Q: The target is a DUF4326 domain-containing protein from Puniceibacterium confluentis, and a helical tryptophan stands out in the site. How does this 94-residue minibinder meet it?

Target sequence: MTAPSHIQLSRAKGWRKPPEARVVARNTIFGNPWAVGADGTYCWPRGTRAGWKSSHRIPADRLTAEQAVGAFAIWIHGYSVPLWFRPDNLTPTGRRQWRDDMQARRAAIWQALILGELRALDLCCWCATDATCHADVLLALAADTRADLSRWMDLVVGEFD

Starting binder: MSEKEVLRRVLNELTFVARDFKDGEFDDAVERLKRAFSIASKAGSEFGKGVIKEFVARMVRKSSPEQSEAFKERLRAAAKTNEGLKELLDYLES

Structure prediction before any mutation:
């Protein structure tokens, strides 16, 4: 038996996802909220202009891939995310919405982990298999079955930040 | 209902309990706890009840005395007419 691994998604003709693999790309709950060129998070304040200042464009070179995966790792483990990984173009309402959305997203990922939804599965993302990818962070978390429920409780109750 | 599904539904409610508690919305938090206990009780899940009890104990332990007492006041009032909340209250006070 081989250990679960990161698999690259492909659009090549005839390519199919292995049946015992799970997609963790950005269109899933498992996607990395931080992306190259993003000003903060995949999960922006939901649909309200009151959440944004009049200007919300940031420079495209804001995050490298290594920074985006590093931010994911800090965040998913419950450590304080450095200020430069937090959006700075939000109103007070937008900042509250962002924090609520990020907390809910992290709790949902941990819920999936404790329910075994990623256990012993290869994880698929668009990243090259030799590239820094949040799928490798998820693989490590899915392999650690001890104290998953206890960790979830701590994250939700607010021992993170 | 399987133990896995009971756990999923209980954890969903507890996420919102924590949010309501942090926001000082203690009546809302108590109402969600009623739902969480009902889910576990209807399924006969002692594990599910234990998860709720441990979660609330952690939440209270990490909160300020002011928040804890305000929450417990609402919990005591609701426990007069809800057996699940009475069971929870007994656990917190044991």
């Amino acid at each position: 038996m081989t250990a679960p691994s990161h698999i690259q998604l492909s659009r090549a003709k005839g390519w199919r996802k292995p049946p015992e693999a799970r997609v963790v790309a950005r269109n899933t709950i498992f996607g990395n909220p931080w992306a190259v060129g993003a000003d903060g998070t995949y999960c922006w304040p939901r649909g309200t202009r009151a959440g944004w200042k009049s200007s919300h464009r940031i420079p495209a070179d804001r995050l490298t891939a290594e920074q985006a995966v590093g931010a994911f790792a800090i965040w998913i483990h419950g450590y304080s995310v450095p200020l430069w990984f937090r959006p700075d173009n939000l109103t007070p309402t937008g900042r509250r919405q962002w924090r609520d959305d990020m907390q809910a997203r992290r709790a949902a990922i941990w819920q999936a982990l404790i329910l075994g939804e990623l256990r012993a599965l290869d994880l698929c993302c668009w990243c090259a298999t030799d590239a820094t990818c949040h799928a490798d962070v998820l693989l490590a978390l899915a392999a650690d079955t001890r104290a998953d429920l206890s960790r979830w409780m701590d994250l939700v109750v607010g021992e993170f930040d | 209902m399987s133990e896995k599904e009971v756990l999923r539904r209980v954890l969903n409610e507890l996420t919102f309990v924590a949010r309501d508690f942090k926001d000082g919305e203690f009546d809302d938090a108590v109402e969600r706890l009623k739902r969480a206990f009902s889910i576990a009780s209807k399924a006969g899940s002692e594990f599910g009840k234990g998860v709720i009890k441990e979660f609330v104990a952690r939440m209270v332990r990490k909160s300020s005395p002011e928040q804890s007492e305000a929450f417990k006041e609402r919990l005591r009032a609701a426990a007069k007419t809800n057996e699940g909340l009475k069971e929870l209250l007994d656990y917190l006070e044991s």

A: Through its first and third helices. The binder's Leu11 and Phe55 rest against that tryptophan, the target's Trp152, with polar contacts farther out. Structures and outcomes here are all computed, with a model's judgment of the interface settling each comparison in place of an experiment. Each mutant is made from the best binder so far, called the template, and compared with it.

Q: What does Lys22Ile do?

A: Lys22, on the binder's first helix, hydrogen-bonds to the backbone of the target's Val156 and Val157 and lies against Val157. The mutant scores below the template. Isoleucine finds no lasting contact, which suggests that this spot suits a polar side chain better than a branched hydrocarbon.

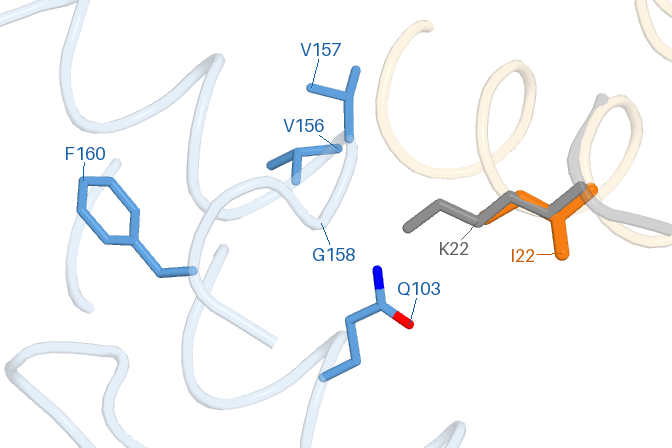
Lys22Ile near the target's Gln103, Val156 and Val157, with the old side chain gray, the new one orange and target residues blue. Each close-up shows one of several predicted models, with close polar atoms joined by dashes; some don't hold up in repeat predictions, and the text doesn't count them.

Q: And Arg19Gln?

A: Arg19, on the same helix, only grazes the target's Asp100. By the model, this mutant is more likely to bind, and it becomes the template. Glutamine brushes the target's Asp100 and Ala104, contacts too faint to explain the gain.

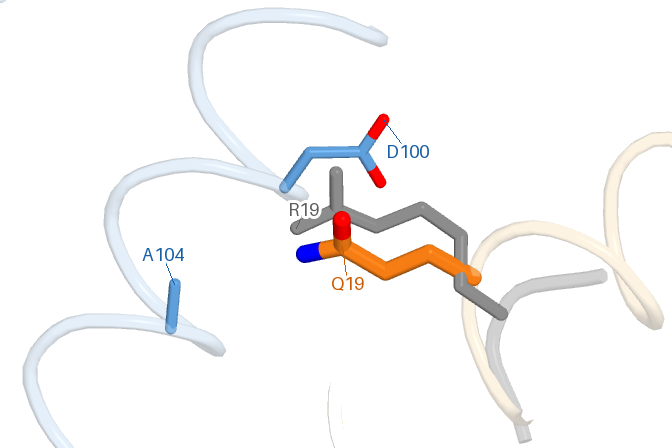
Arg19Gln beside the target's Asp100 and Ala104.

Q: What about Asn12Gln/Gln19Trp?

A: The binder's Asn12 hydrogen-bonds to the target's Gln111, while Gln19 has those faint contacts. The pair scores far below the template. Trp19 lies against the target's Asp100 and Gln103 and hydrogen-bonds to the latter, but Gln12 hardly engages Gln111, and the binder's Leu14 leaves Trp152. The longer amide may spoil a hydrogen bond, or the bulky ring may shift the helix; the two cannot be separated here.

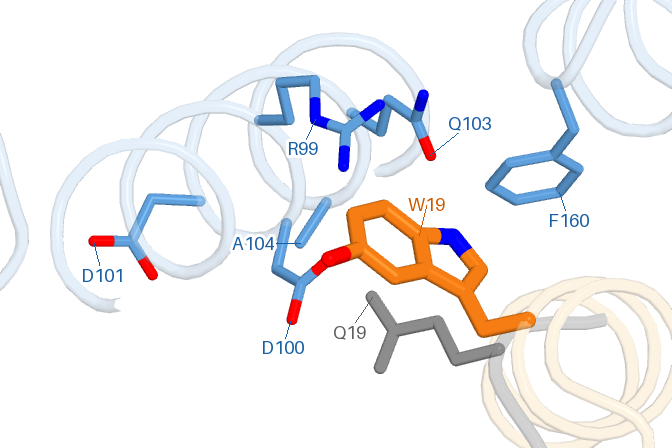
Gln19Trp among the target's Asp100, Gln103 and Ala104.

Q: How does Leu11Lys fare?

A: Leu11 nestles among the target's Gln111, Leu149 and Trp152. The model finds this mutant much less likely to bind. It cannot place the binder with confidence, so the new contacts are unknown. Burying a charge in this largely hydrophobic patch probably costs too much.

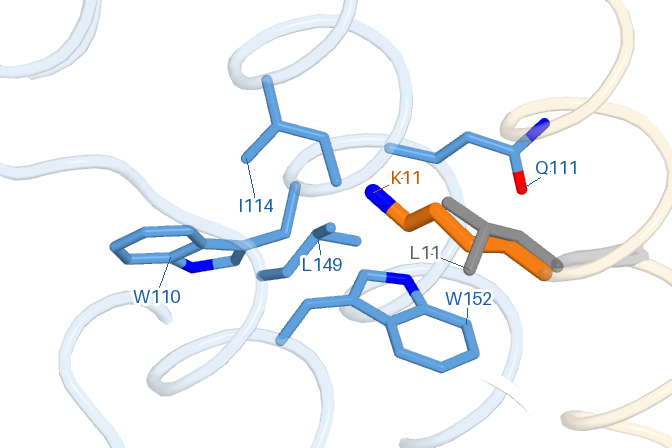
Leu11Lys, laid onto the template's pose, near the target's Gln111, Leu149 and Trp152.

Q: What happens with Lys4Gln/Met59Leu?

A: The binder's Lys4 touches the target's Leu115 and hydrogen-bonds to its backbone, and Met59, on the third helix, touches the target's Val157. This mutant scores below the template. Both replacements keep those contacts, so neither the cause nor the responsible edit is evident.

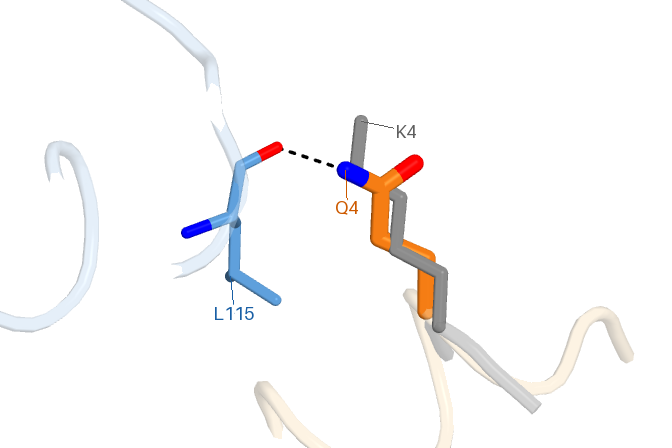
Lys4Gln next to the target's Leu115.

Q: And Arg58His?

A: Arg58, on the binder's third helix, hydrogen-bonds to the side chain and backbone of the target's Ser150, lies along Ser150 and Met153, and forms a salt bridge with Asp154. With histidine, the binder scores far below the template. His58 touches Met153 and Val157 and hydrogen-bonds to Asp154, but the salt bridge and Ser150 bonds vanish, and the binder's Lys4, Leu11 and Leu14 lose contacts too. A short, mostly neutral ring probably cannot replace arginine's reach and charge.

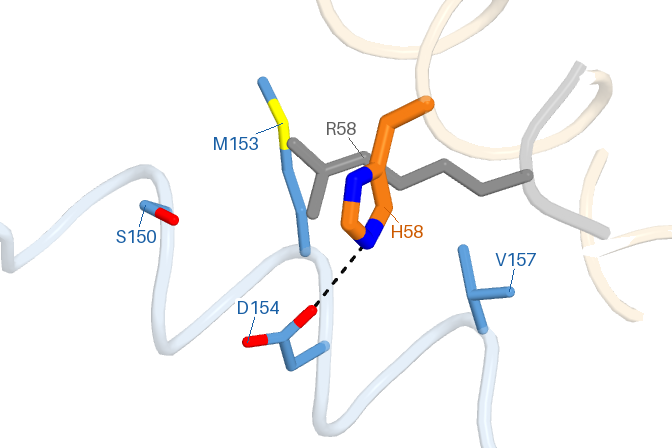
Arg58His with the target's Ser150, Met153, Asp154 and Val157.

Q: What does Arg58Met do at the same position?

A: It replaces the same links to the target's Ser150, Met153 and Asp154. Binding is less likely than for the template, by the model, though the drop is smaller than with histidine. Methionine rests on Met153 and Val157 without polar bonds. Its flexible chain may mimic the arginine stem while missing the charged tip.

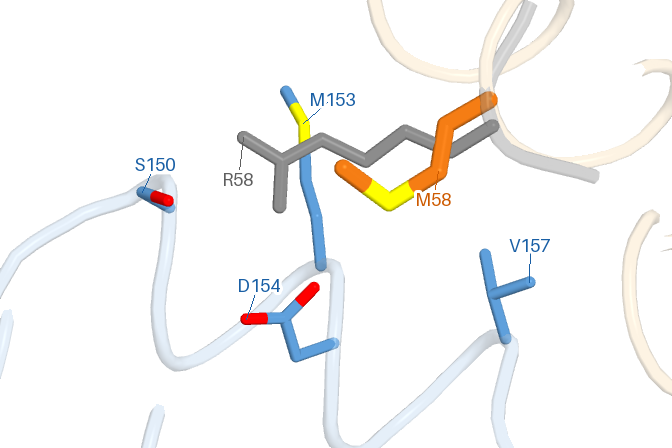
Arg58Met facing the target's Ser150, Met153, Asp154 and Val157.

Q: How about Leu14Ile/Lys62Arg?

A: In the template, Leu14 touches the target's Trp152 and Lys62 touches its Val157. Together the edits score far below the template. Both contacts persist, although the binder's Lys22 loses a hydrogen bond to the target's Gln103. Isoleucine branches near the backbone and might fit less well beside the tryptophan, but neither edit is tested alone.

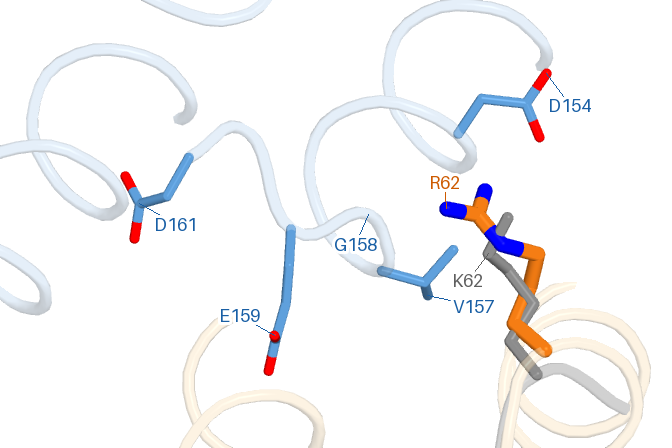
Lys62Arg near the target's Asp154, Val157 and Glu159.

Q: What comes of Arg8Glu?

A: Arg8, on the binder's first helix, leans on the target's Leu115 and forms a salt bridge with Glu117. The model rates the mutant less likely to bind. Glu8 still touches Leu115, but now puts a negative charge near Glu117, plausibly turning attraction into repulsion. The binder's Leu14 also loses contact with Trp152.

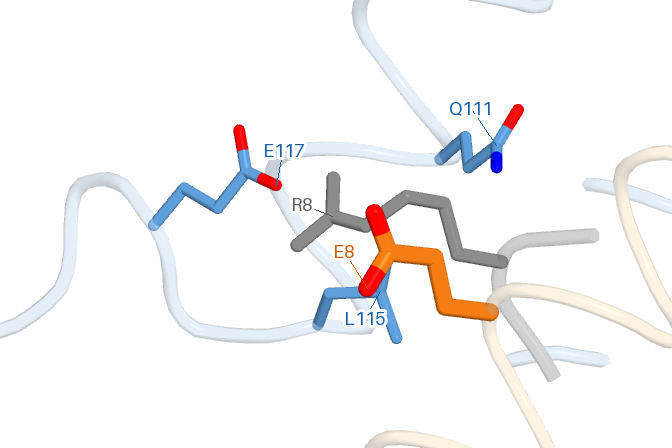
Arg8Glu beside the target's Gln111, Leu115 and Glu117.

Q: And Arg8Val/Met59Tyr?

A: Arg8 has those contacts with the target's Leu115 and Glu117, and Met59 touches its Val157. This combination scores far below the template. No reliable arrangement of the complex emerges. Losing the salt bridge or crowding in a tyrosine could each contribute, but that is conjecture.

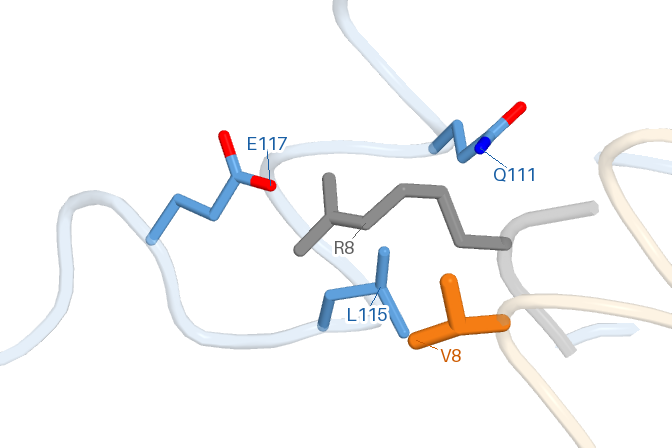
Arg8Val with the target's Gln111, Leu115 and Glu117.

Q: What does Lys22Asn do?

A: In the template, Lys22 hydrogen-bonds to the target's Gln103 and to the backbone of Val156 and Val157. The mutant scores above the template and takes its place, carrying Arg19Gln along. Asn22 gives up those bonds and rests against the target's Glu159, in a loop. The lysine's bonds thus seem dispensable, and a small polar residue may suit this edge where isoleucine does not.

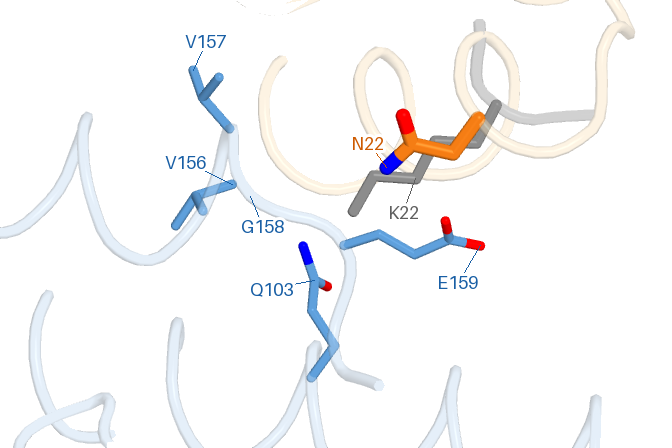
Lys22Asn near the target's Gln103, Val156, Val157 and Glu159.

Q: What about Arg74Lys?

A: Arg74, on the binder's fourth helix, has no lasting contact with the target. The mutant scores about level with the template, and the edit is not kept. Lysine makes no lasting contact either, and preserving a charge away from the interface probably changes little. The binder's Met59 slips off the target's Val157 at no apparent cost.

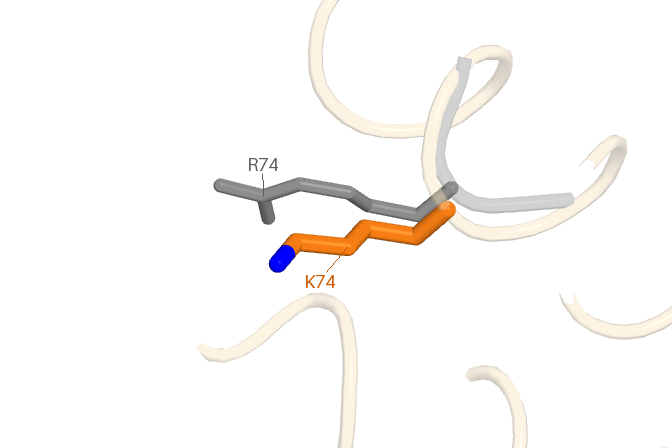
Arg74Lys, with no target residue close enough to be drawn.

Q: How does Glu54Tyr/Arg58Met fare?

A: Glu54, on the binder's third helix, lies against the target's Met153, while Arg58 engages Ser150, Met153 and Asp154. By the model, this mutant is much less likely to bind. Both new residues touch Met153, but the arginine's polar bonds are gone. Arg58Met alone costs less, on an earlier template, so the tyrosine may add its own penalty.

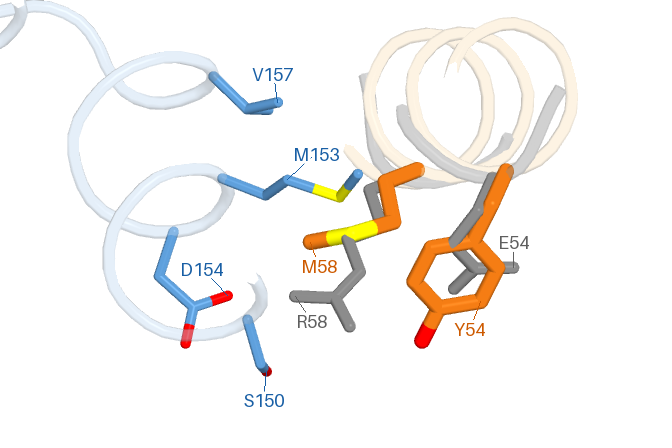
Glu54Tyr/Arg58Met opposite the target's Ser150, Met153 and Asp154.

Q: And Val51Thr?

A: Val51, also on the third helix, sits against the target's Leu149 and Met153. The edit leaves the binder scoring far below the template. Threonine keeps Leu149 but loses Met153. Since the two side chains are nearly the same shape, the likely problem is a hydroxyl on a hydrophobic surface.

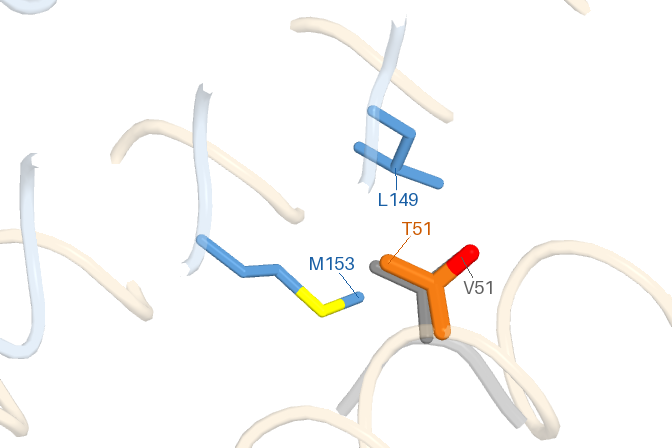
Val51Thr beside the target's Leu149 and Met153.

Q: What happens with Lys4Ser/Leu14Ile?

A: Lys4 touches the target's Leu115 and bonds to its backbone, and Leu14 touches its Trp152. Binding becomes much less likely, according to the model. The binder's placement is too uncertain to read contacts from. Serine may be too short to reach Leu115; Leu14Ile is also suspect, since both mutants carrying it fall steeply, but it is not isolated in either.

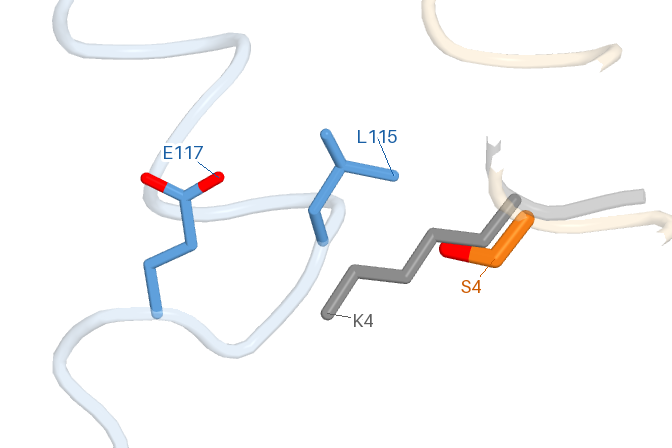
Lys4Ser near the target's Leu115 and Glu117.

Q: What does Glu54Asn do?

A: Glu54 rests on the target's Met153. This mutant scores far below the template. Asn54 still touches Met153, but the binder's Val51 loses that methionine, Arg58 loses its bond to the target's Ser150 backbone, and Thr15 leaves the target's Ala104. Asparagine is shorter, uncharged and less suited to helices, so it may unsettle its neighbors.

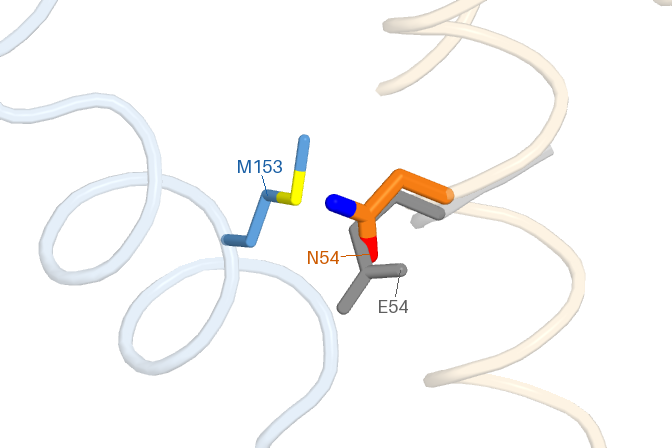
Glu54Asn next to the target's Met153.

Q: And Gln19Ile/Asp23Asn?

A: In the current template, Gln19 touches the target's Asp100 and hydrogen-bonds to its backbone and to Gln103, while the binder's Asp23 sits near the like-charged Asp100. The mutant scores above the template and replaces it. Ile19 lies against Asp100 and Ala104, and Asn23 hydrogen-bonds to the target's Arg99 and Asp100. The binder's Thr15 and Phe16 also gain contacts with the target's Ala107 and Ala104, respectively. Relieved repulsion and closer packing may both help, and neither edit can take sole credit.

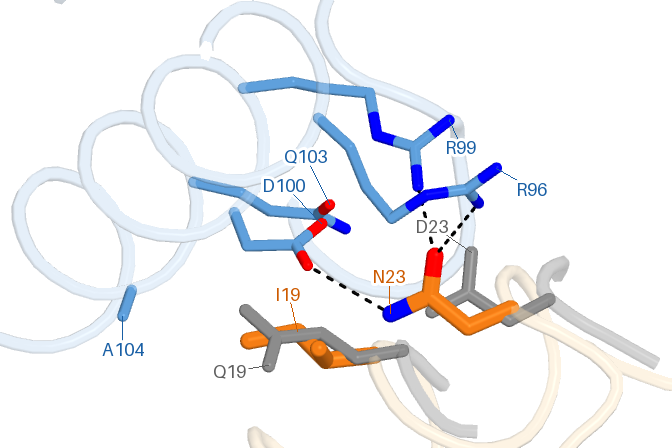
Gln19Ile/Asp23Asn with the target's Arg99, Asp100, Gln103 and Ala104.

Q: Which design is best overall?

A: The one carrying Arg19Ile/Lys22Asn/Asp23Asn relative to the start. It scores far above the starting binder, and its interface is predicted with confidence.

Final binder: MSEKEVLRRVLNELTFVAIDFNNGEFDDAVERLKRAFSIASKAGSEFGKGVIKEFVARMVRKSSPEQSEAFKERLRAAAKTNEGLKELLDYLES

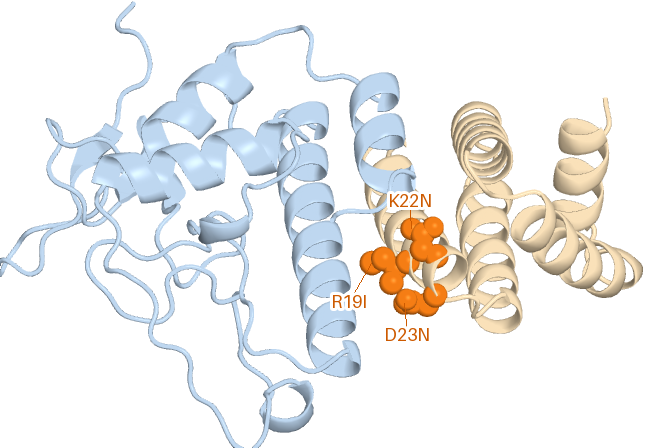
The whole final complex, with the target pale blue, the binder pale orange and the side chains that differ from the start as orange spheres.

Q: What does this target want from a binder?

A: The predictions favor a hydrophobic center, with the binder's Leu11, Leu14, Val51 and Phe55 covering the target's Leu149, Trp152, Met153, Val156 and Val157. Single edits support Leu11 and Val51, whereas Phe55's role rests on contacts alone. Beside that center, they favor arginine at binder position 58, reaching the target's Ser150 and Asp154, and glutamate at 54. On the first helix, they prefer arginine to glutamate at 8, near the target's Glu117, with less direct support for Lys4 and Asn12.

At that helix's far end, they favor a small polar residue at 22, and isoleucine at 19 paired with a neutral amide at 23, facing the target's Asp100. They disfavor charge at 11, a hydroxyl at 51, isoleucine at 22 and shorter substitutes for Arg58. Every predicted gain comes from this edge of the interface, with the center left intact.